Q: The target is a regulatory LuxR family protein from Streptosporangiales.

Target sequence: MSEVAAAKTPRPAYGPSPNETAGADPLAGLGAREIEVLERLALGHRNRTIAEELHISESTVKFHVANILSKLSVGSRGEAAAFFHSATAI

Starting minibinder: SEEEFDEPTFEPLYKLVYKLIRNLMKRNKDKKEEYAEIFRKDKKALDELEKEGDREKLMEKLLDIIDDYMELLEEIEAAEEN

Modelled complex:
């Protein structure tokens, strides 16, 4: 059983079948609310729309978006969307 | 445990600011000097807020800068669409 749990280099979710049982979740560093925000950000929703859908302020959305980008080490909305799509495509 | 969240909390967001401004300059070289001036003004404002020691204002300013730079990147993407 290869437990390479320390790697923060996620693979596409469909990729390795053995890793499905390892619990290596590329989204593990994100809280539940941050995942909800990332999901909508990946759909192209703007901060105002996200705030309305989640019933939170735009300032709170800005905080989550910044933390998401920082935690994922990405530098654009497009990169964050690609990361989420790859992590959940399967 | 009175100083648990000193620099590490802000450092990742500073790194994000640098990444965003690099992306702006890379993707719209016609405005490279304009982006450099914007960044210098923003960095100066951040430095002033650090001297004041008001971490809440510093966080708010960082988030505003990040949001502004992301909006500028979005404008570039819209222009590339036609």
């Amino acid at each position: 059983m290869s437990e390479v749990a320390a790697a923060k280099t996620p693979r596409p979710a469909y990729g390795p079948s053995p890793n499905e049982t390892a619990g290596a979740d590329p989204l593990a560093g994100l809280g539940a609310r941050e995942i909800e925000v990332l999901e909508r950000l990946a759909l192209g929703h703007r901060n105002r729309t996200i705030a309305e859908e989640l019933h939170i302020s735009e300032s709170t959305v800005k905080f989550h978006v910044a933390n998401i980008l920082s935690k994922l080490s990405v530098g654009s909305r497009g990169e964050a969307a690609a990361f989420f799509h790859s992590a959940t495509a399967i | 445990s009175e100083e648990e969240f000193d620099e590490p909390t802000f450092e990742p967001l500073y790194k994000l600011v640098y990444k965003l401004i690099r992306n702006l300059m890379k993707r719209n070289k016609d405005k490279k000097e304009e982006y450099a001036e914007i960044f210098r003004k923003d960095k100066k404002a951040l430095d002033e807020l650090e001297k004041e020691g008001d971490r809440e204002k510093l966080m708010e300013k960082l988030l505003d800068i990040i949001d502004d730079y992301m909006e500028l990147l979005e404008e570039i993407e819209a222009a590339e669409e036609n």

A: All structures and binding changes here are computed predictions, not measurements.

Q: Round 1 is P12Y/L20I. In the binder's first helix, Pro12 grazes target Ser70 and Leu20 rests on target Gly75. Does predicted binding rise?

A: No, it falls, and the starting sequence remains the working design. No reliable pose emerges, so contacts cannot explain why.

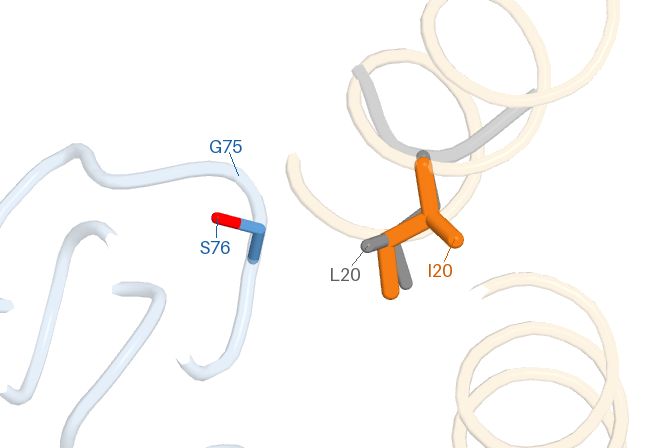
L20I overlaid on the earlier pose near target Gly75 and Ser76, with the old side chain gray, the new one orange and target residues blue. Only one of the repeated predictions is pictured each time, with dashes for its possible hydrogen bonds; the text follows the consensus of the predictions, so the two can differ.

Q: Next is R27K/M70L. Binder Arg27 has no stable target contact, while Met70, in helix 3, lies against target Val65, Leu69 and Arg77. Better, worse or a tie?

A: Far better in the prediction, and this becomes the working design. The pose shifts, with Leu70 meeting target Leu69, Ser76 and Arg77, while Lys27 stays unengaged. Compact leucine may seat the helix better, though neither mutation is tested alone.

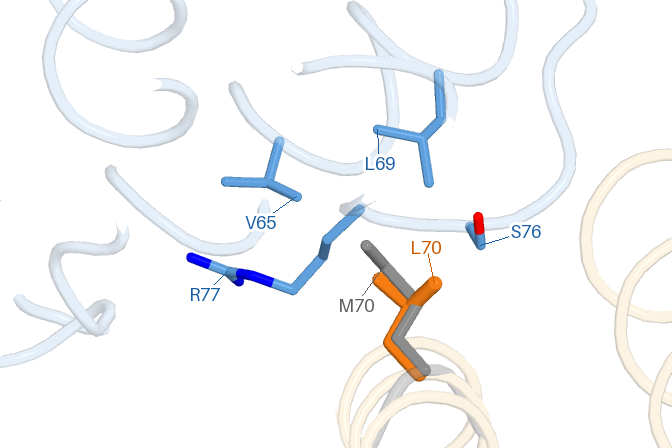
M70L with target Val65, Leu69, Ser76 and Arg77, the old binder overlaid on the new pose.

Q: In P12V/L73A, binder Pro12 skims target Ser70 and Leu73 skims target Gly75. Is the expected effect affinity-enhancing, affinity-reducing or neutral?

A: Affinity-reducing. Val12 still skims Ser70, and Ala73 just reaches target Ser76. The binder shifts, gaining contacts near its N-terminus but losing helix 1's hold on target Ala66 and Gly75, probably a poor trade.

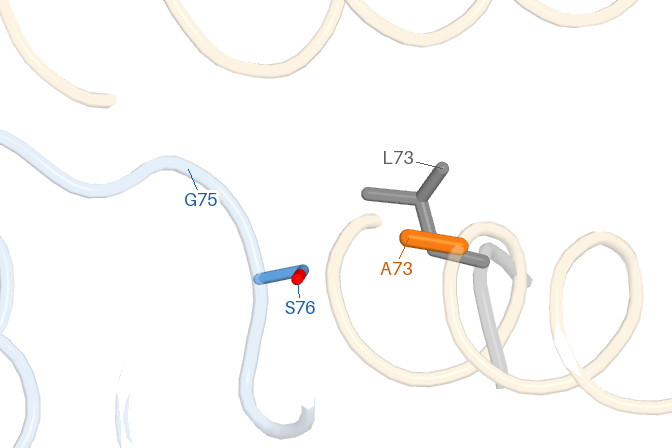
L73A beside target Gly75 and Ser76.

Q: Could P12K/L13F boost binding? Binder Pro12 brushes target Ser70, and Leu13 sits on target Ala66.

A: Yes, a boost is predicted, and both mutations join the working design. Lys12 hydrogen-bonds to target Asn67 and lies against Ser70, while Phe13 covers target Phe63, Ala66 and Asn67. The longer side chains probably engage more of this helix.

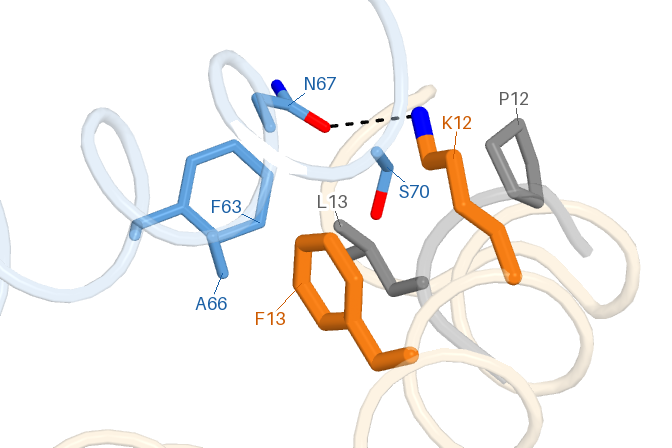
P12K and L13F with target Phe63, Ala66, Asn67 and Ser70.

Q: Now K19R/D68H. Binder Lys19 hydrogen-bonds to the backbone of target Ser73 and touches Val74 and Gly75; binder Asp68 has no lasting contact. Does modelled binding rise?

A: No, it stays about flat, so neither is kept. Arg19 only leans on Ser73, and His68 is unengaged. The lost hydrogen bond seems dispensable.

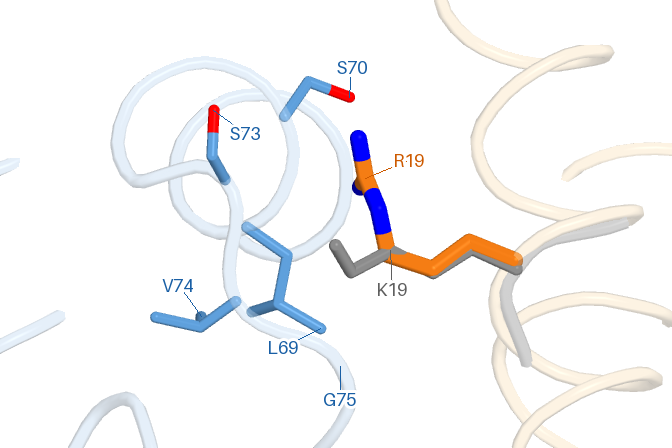
K19R near target Leu69, Ser70, Ser73, Val74 and Gly75.

Q: K19R/E71D changes that same loop-binding lysine and binder Glu71, which forms a salt bridge with target Arg46. Better, worse or a tie?

A: A predicted tie. Arg19 touches target Ser73 and Gly75, while binder Asp71 and Asp67 both pair with target Arg77. The new salt bridges may offset the old one.

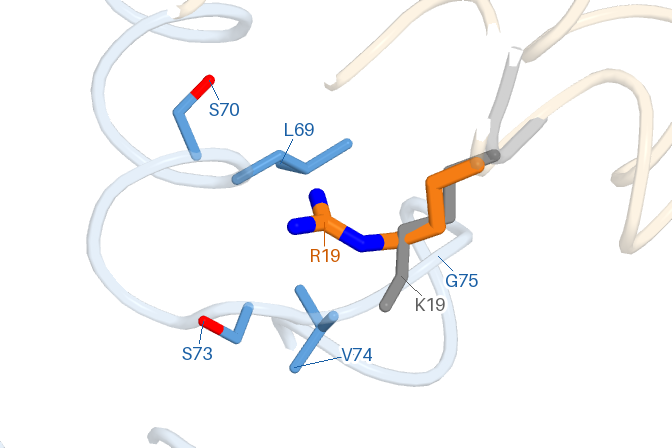
K19R alongside target Leu69, Ser70 and the Ser73–Gly75 loop.

Q: For K12R/I66M, binder Lys12 contacts target Asn67 and Ser70, and Ile66 rests on target Ala66. How is the computed affinity change classed?

A: Affinity-reducing. Arg12 keeps the Asn67 hydrogen bond but leaves Ser70, and Met66 still meets Ala66. Lost packing or methionine's flexibility could be responsible.

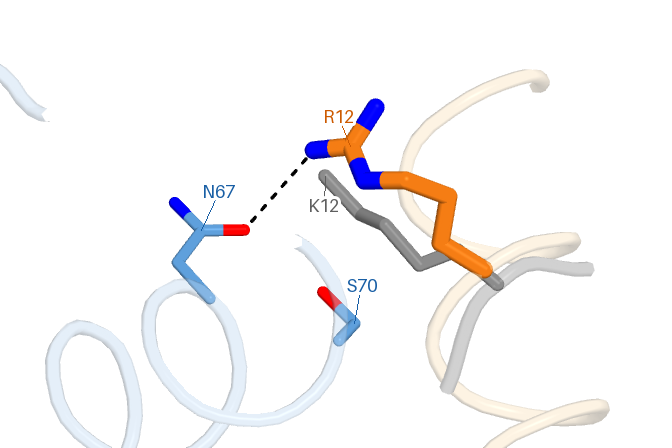
K12R with target Asn67 and Ser70.

Q: Could L20H/N23H strengthen binding? Binder Leu20 lies against target Gly75, whose backbone hydrogen-bonds with binder Asn23.

A: No, predicted binding drops sharply. His20 touches Gly75 and bonds to its backbone, but His23 disengages and binder Lys19 loses Gly75. Two polar rings may fit this loop poorly.

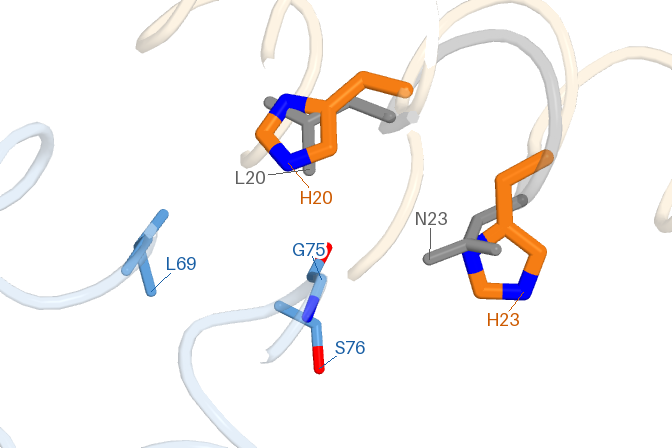
L20H and N23H near target Leu69, Gly75 and Ser76.

Q: In F13N/E74D, binder Phe13 covers target Phe63, Ala66 and Asn67, and Glu74 bridges target Arg46 and Arg77. Is binding expected to rise?

A: No, it stays about level. Asn13 only grazes Ala66, and Asp74 keeps just Arg77, which binder Asp67 now pairs with too. Either that bridge compensates or the aromatic ring matters less than its contacts suggest.

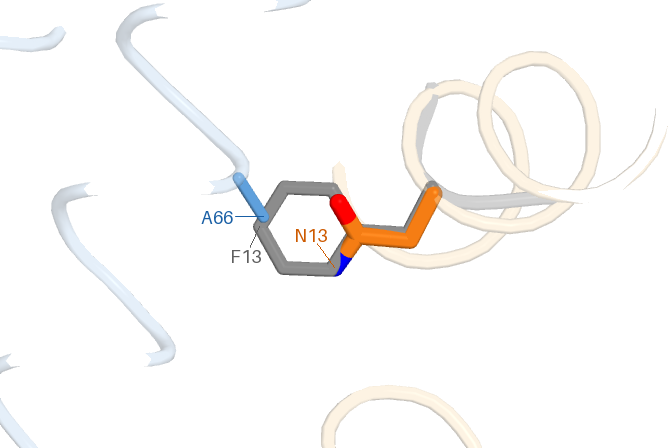
F13N beside target Ala66, the old binder overlaid on the new pose.

Q: Next comes E4D/L16S. Binder Glu4, in a loop, brushes target Phe63, and Leu16 nestles against target Ala66 and Leu69. Better, worse or a tie?

A: Worse, as modelled. Asp4 still brushes Phe63, but Ser16 only skims target Ser70. Binder Lys19 also loses target Gly75, and Ile66 loses target Ala66. Small, polar serine probably leaves a hydrophobic patch unfilled.

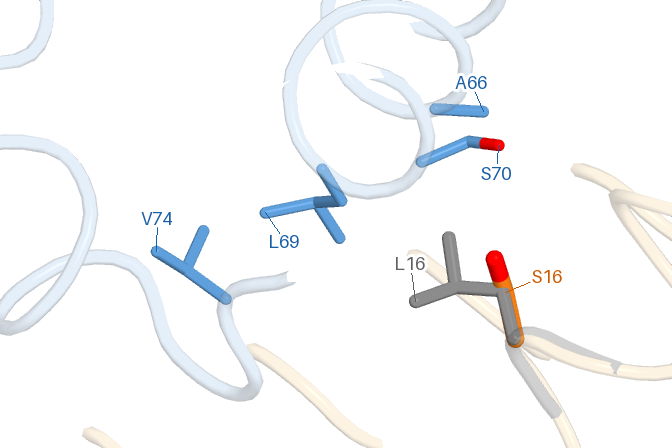
L16S with target Ala66, Leu69, Ser70 and Val74.

Q: K12E/E74D alters binder Lys12, on target Asn67 and Ser70, and Glu74, paired with target Arg46 and Arg77. Is it predicted to be affinity-enhancing, affinity-reducing or neutral?

A: Strongly affinity-reducing, with no dependable pose. E74D was part of a tie earlier, so the charge reversal at binder position 12 is the likelier cause.

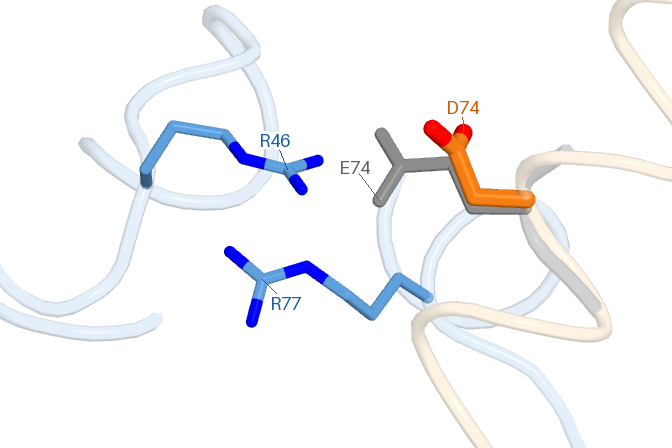
E74D overlaid on the earlier pose, with target Arg46 and Arg77.

Q: Could K12T/L20S improve binding? Binder Lys12 bonds to target Asn67 and touches Ser70, while Leu20 covers target Gly75.

A: No, weaker binding is predicted. Thr12 and Ser20 only graze Ser70 and Gly75 respectively, and binder Leu70 loses target Ser76. Both replacements seem too short.

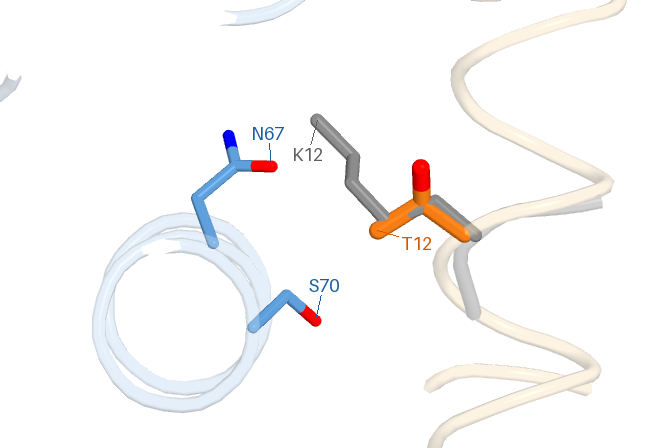
K12T beside target Asn67 and Ser70.

Q: With K19I/L73I, the starting contacts are binder Lys19 along target Ser73 to Gly75, and binder Leu73 on target Ser76. Does computed binding rise?

A: No, it is essentially flat. Both isoleucines skim Gly75, and Ile73 also skims Ser76. These positions appear tolerant of lighter contact.

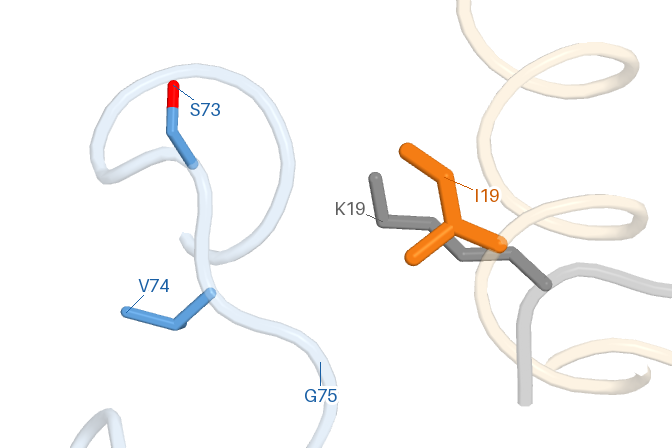
K19I with target Ser73, Val74 and Gly75.

Q: Now K12P/E71K. Binder Lys12 engages target Asn67 and Ser70, and Glu71 pairs with target Arg46. Better, worse or a tie?

A: Worse, by prediction. Pro12 merely brushes Ser70, Lys71 finds no steady partner, and binder Thr9 leaves target Phe63. Proline cannot donate the hydrogen bond, and lysine may be repelled by the target's arginines.

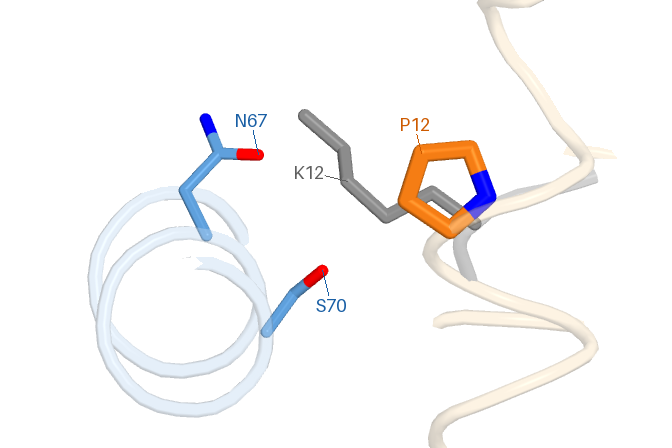
K12P near target Asn67 and Ser70.

Q: In L16V/M59F, binder Leu16 sits on target Ala66 and Leu69, and Met59 on target Phe63. How is the expected affinity change classed?

A: Affinity-reducing. Val16 touches Leu69 and Ser70 but misses Ala66. Phe59 keeps Phe63, while binder Thr9 loses it. Binder Lys19 and Leu20 gain packing on target Ser73 and Leu69, yet valine may be too short, or phenylalanine too bulky.

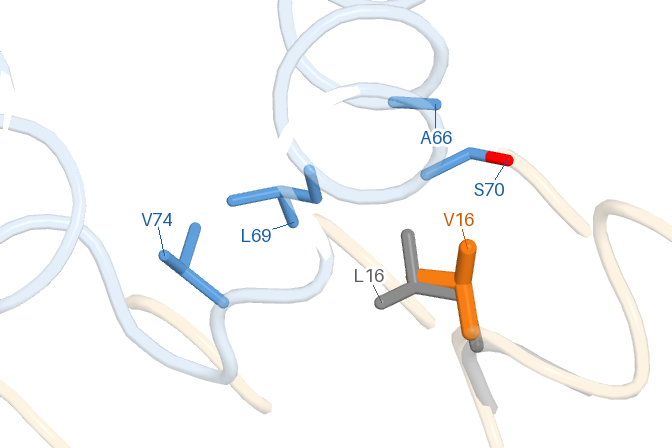
L16V among target Ala66, Leu69, Ser70 and Val74.

Q: Could L16I/E77A boost binding? Binder Leu16 contacts target Ala66 and Leu69, and Glu77 hydrogen-bonds to target Ser76.

A: No, predicted binding holds about level. Ile16 keeps both contacts and adds target Ser70. Ala77 disengages, binder Ile66 loses Ala66, and binder Glu74 loses target Arg46. Isoleucine seems large enough to fill leucine's place.

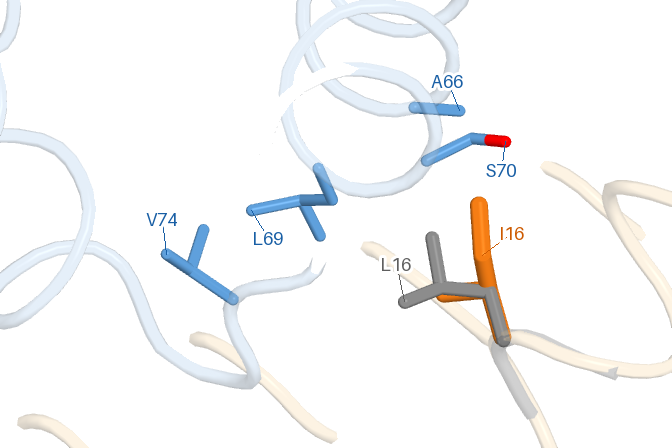
L16I against target Ala66, Leu69, Ser70 and Val74.

Q: Consider F13H/D67E. Binder Phe13 spans target Phe63, Ala66 and Asn67, while Asp67 hydrogen-bonds to target Asn47 and touches Lys62. Does modelled binding rise?

A: No, it falls steeply. Glu67 keeps both contacts. His13 retains Phe63 and Ala66 and hydrogen-bonds to Asn67, while binder Lys12 loses that bond. Competition for Asn67 may contribute, but the contacts hardly explain so large a drop.

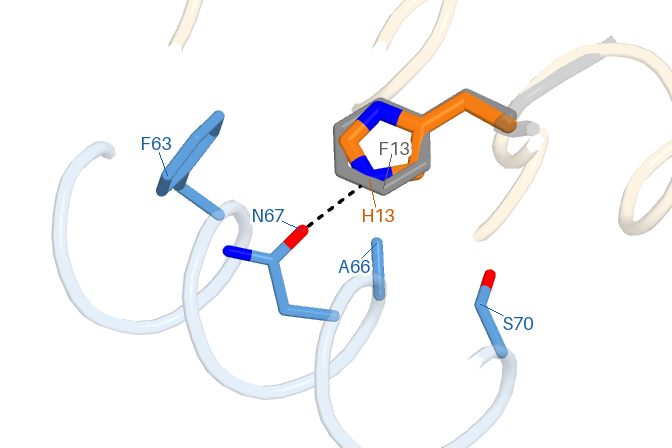
F13H with target Phe63, Ala66, Asn67 and Ser70.

Q: Which design comes out best overall?

A: The working design from round 4, carrying P12K/L13F/R27K/M70L. It is predicted to bind far better than the start, with a confidently modelled interface.

Final sequence: SEEEFDEPTFEKFYKLVYKLIRNLMKKNKDKKEEYAEIFRKDKKALDELEKEGDREKLMEKLLDIIDDYLELLEEIEAAEEN

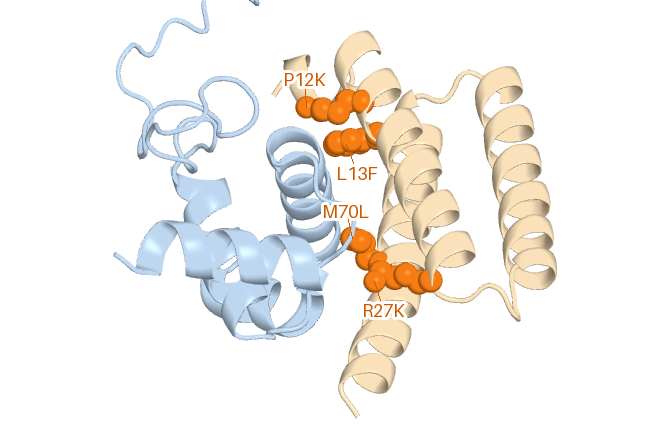
The final complex, with the target pale blue, the binder pale orange and side chains differing from the start as orange spheres.

Q: What does this target want from a binder?

A: The predictions favor two helices covering the target from Lys62 to Arg77, though paired mutations make individual credit uncertain. On binder helix 1, they favor Lys12 reaching target Asn67, leucine or isoleucine at 16 over target Ala66 and Leu69, and Leu20 with Asn23 at target Gly75. Phe13 packs broadly but may be replaceable, and position 19 is tolerant.

On binder helix 3, they favor Leu70 against target Leu69, Ser76 and Arg77. Acidic side chains at 71 and 74 suit target Arg46 and Arg77, while binder Asp64 and Asp67 meet target Lys62 and Asn47.

They disfavor replacing binder Lys12, especially with glutamate, shrinking positions 16, 20 or 73, placing lysine at 71, and the L20H/N23H and F13H/D67E combinations.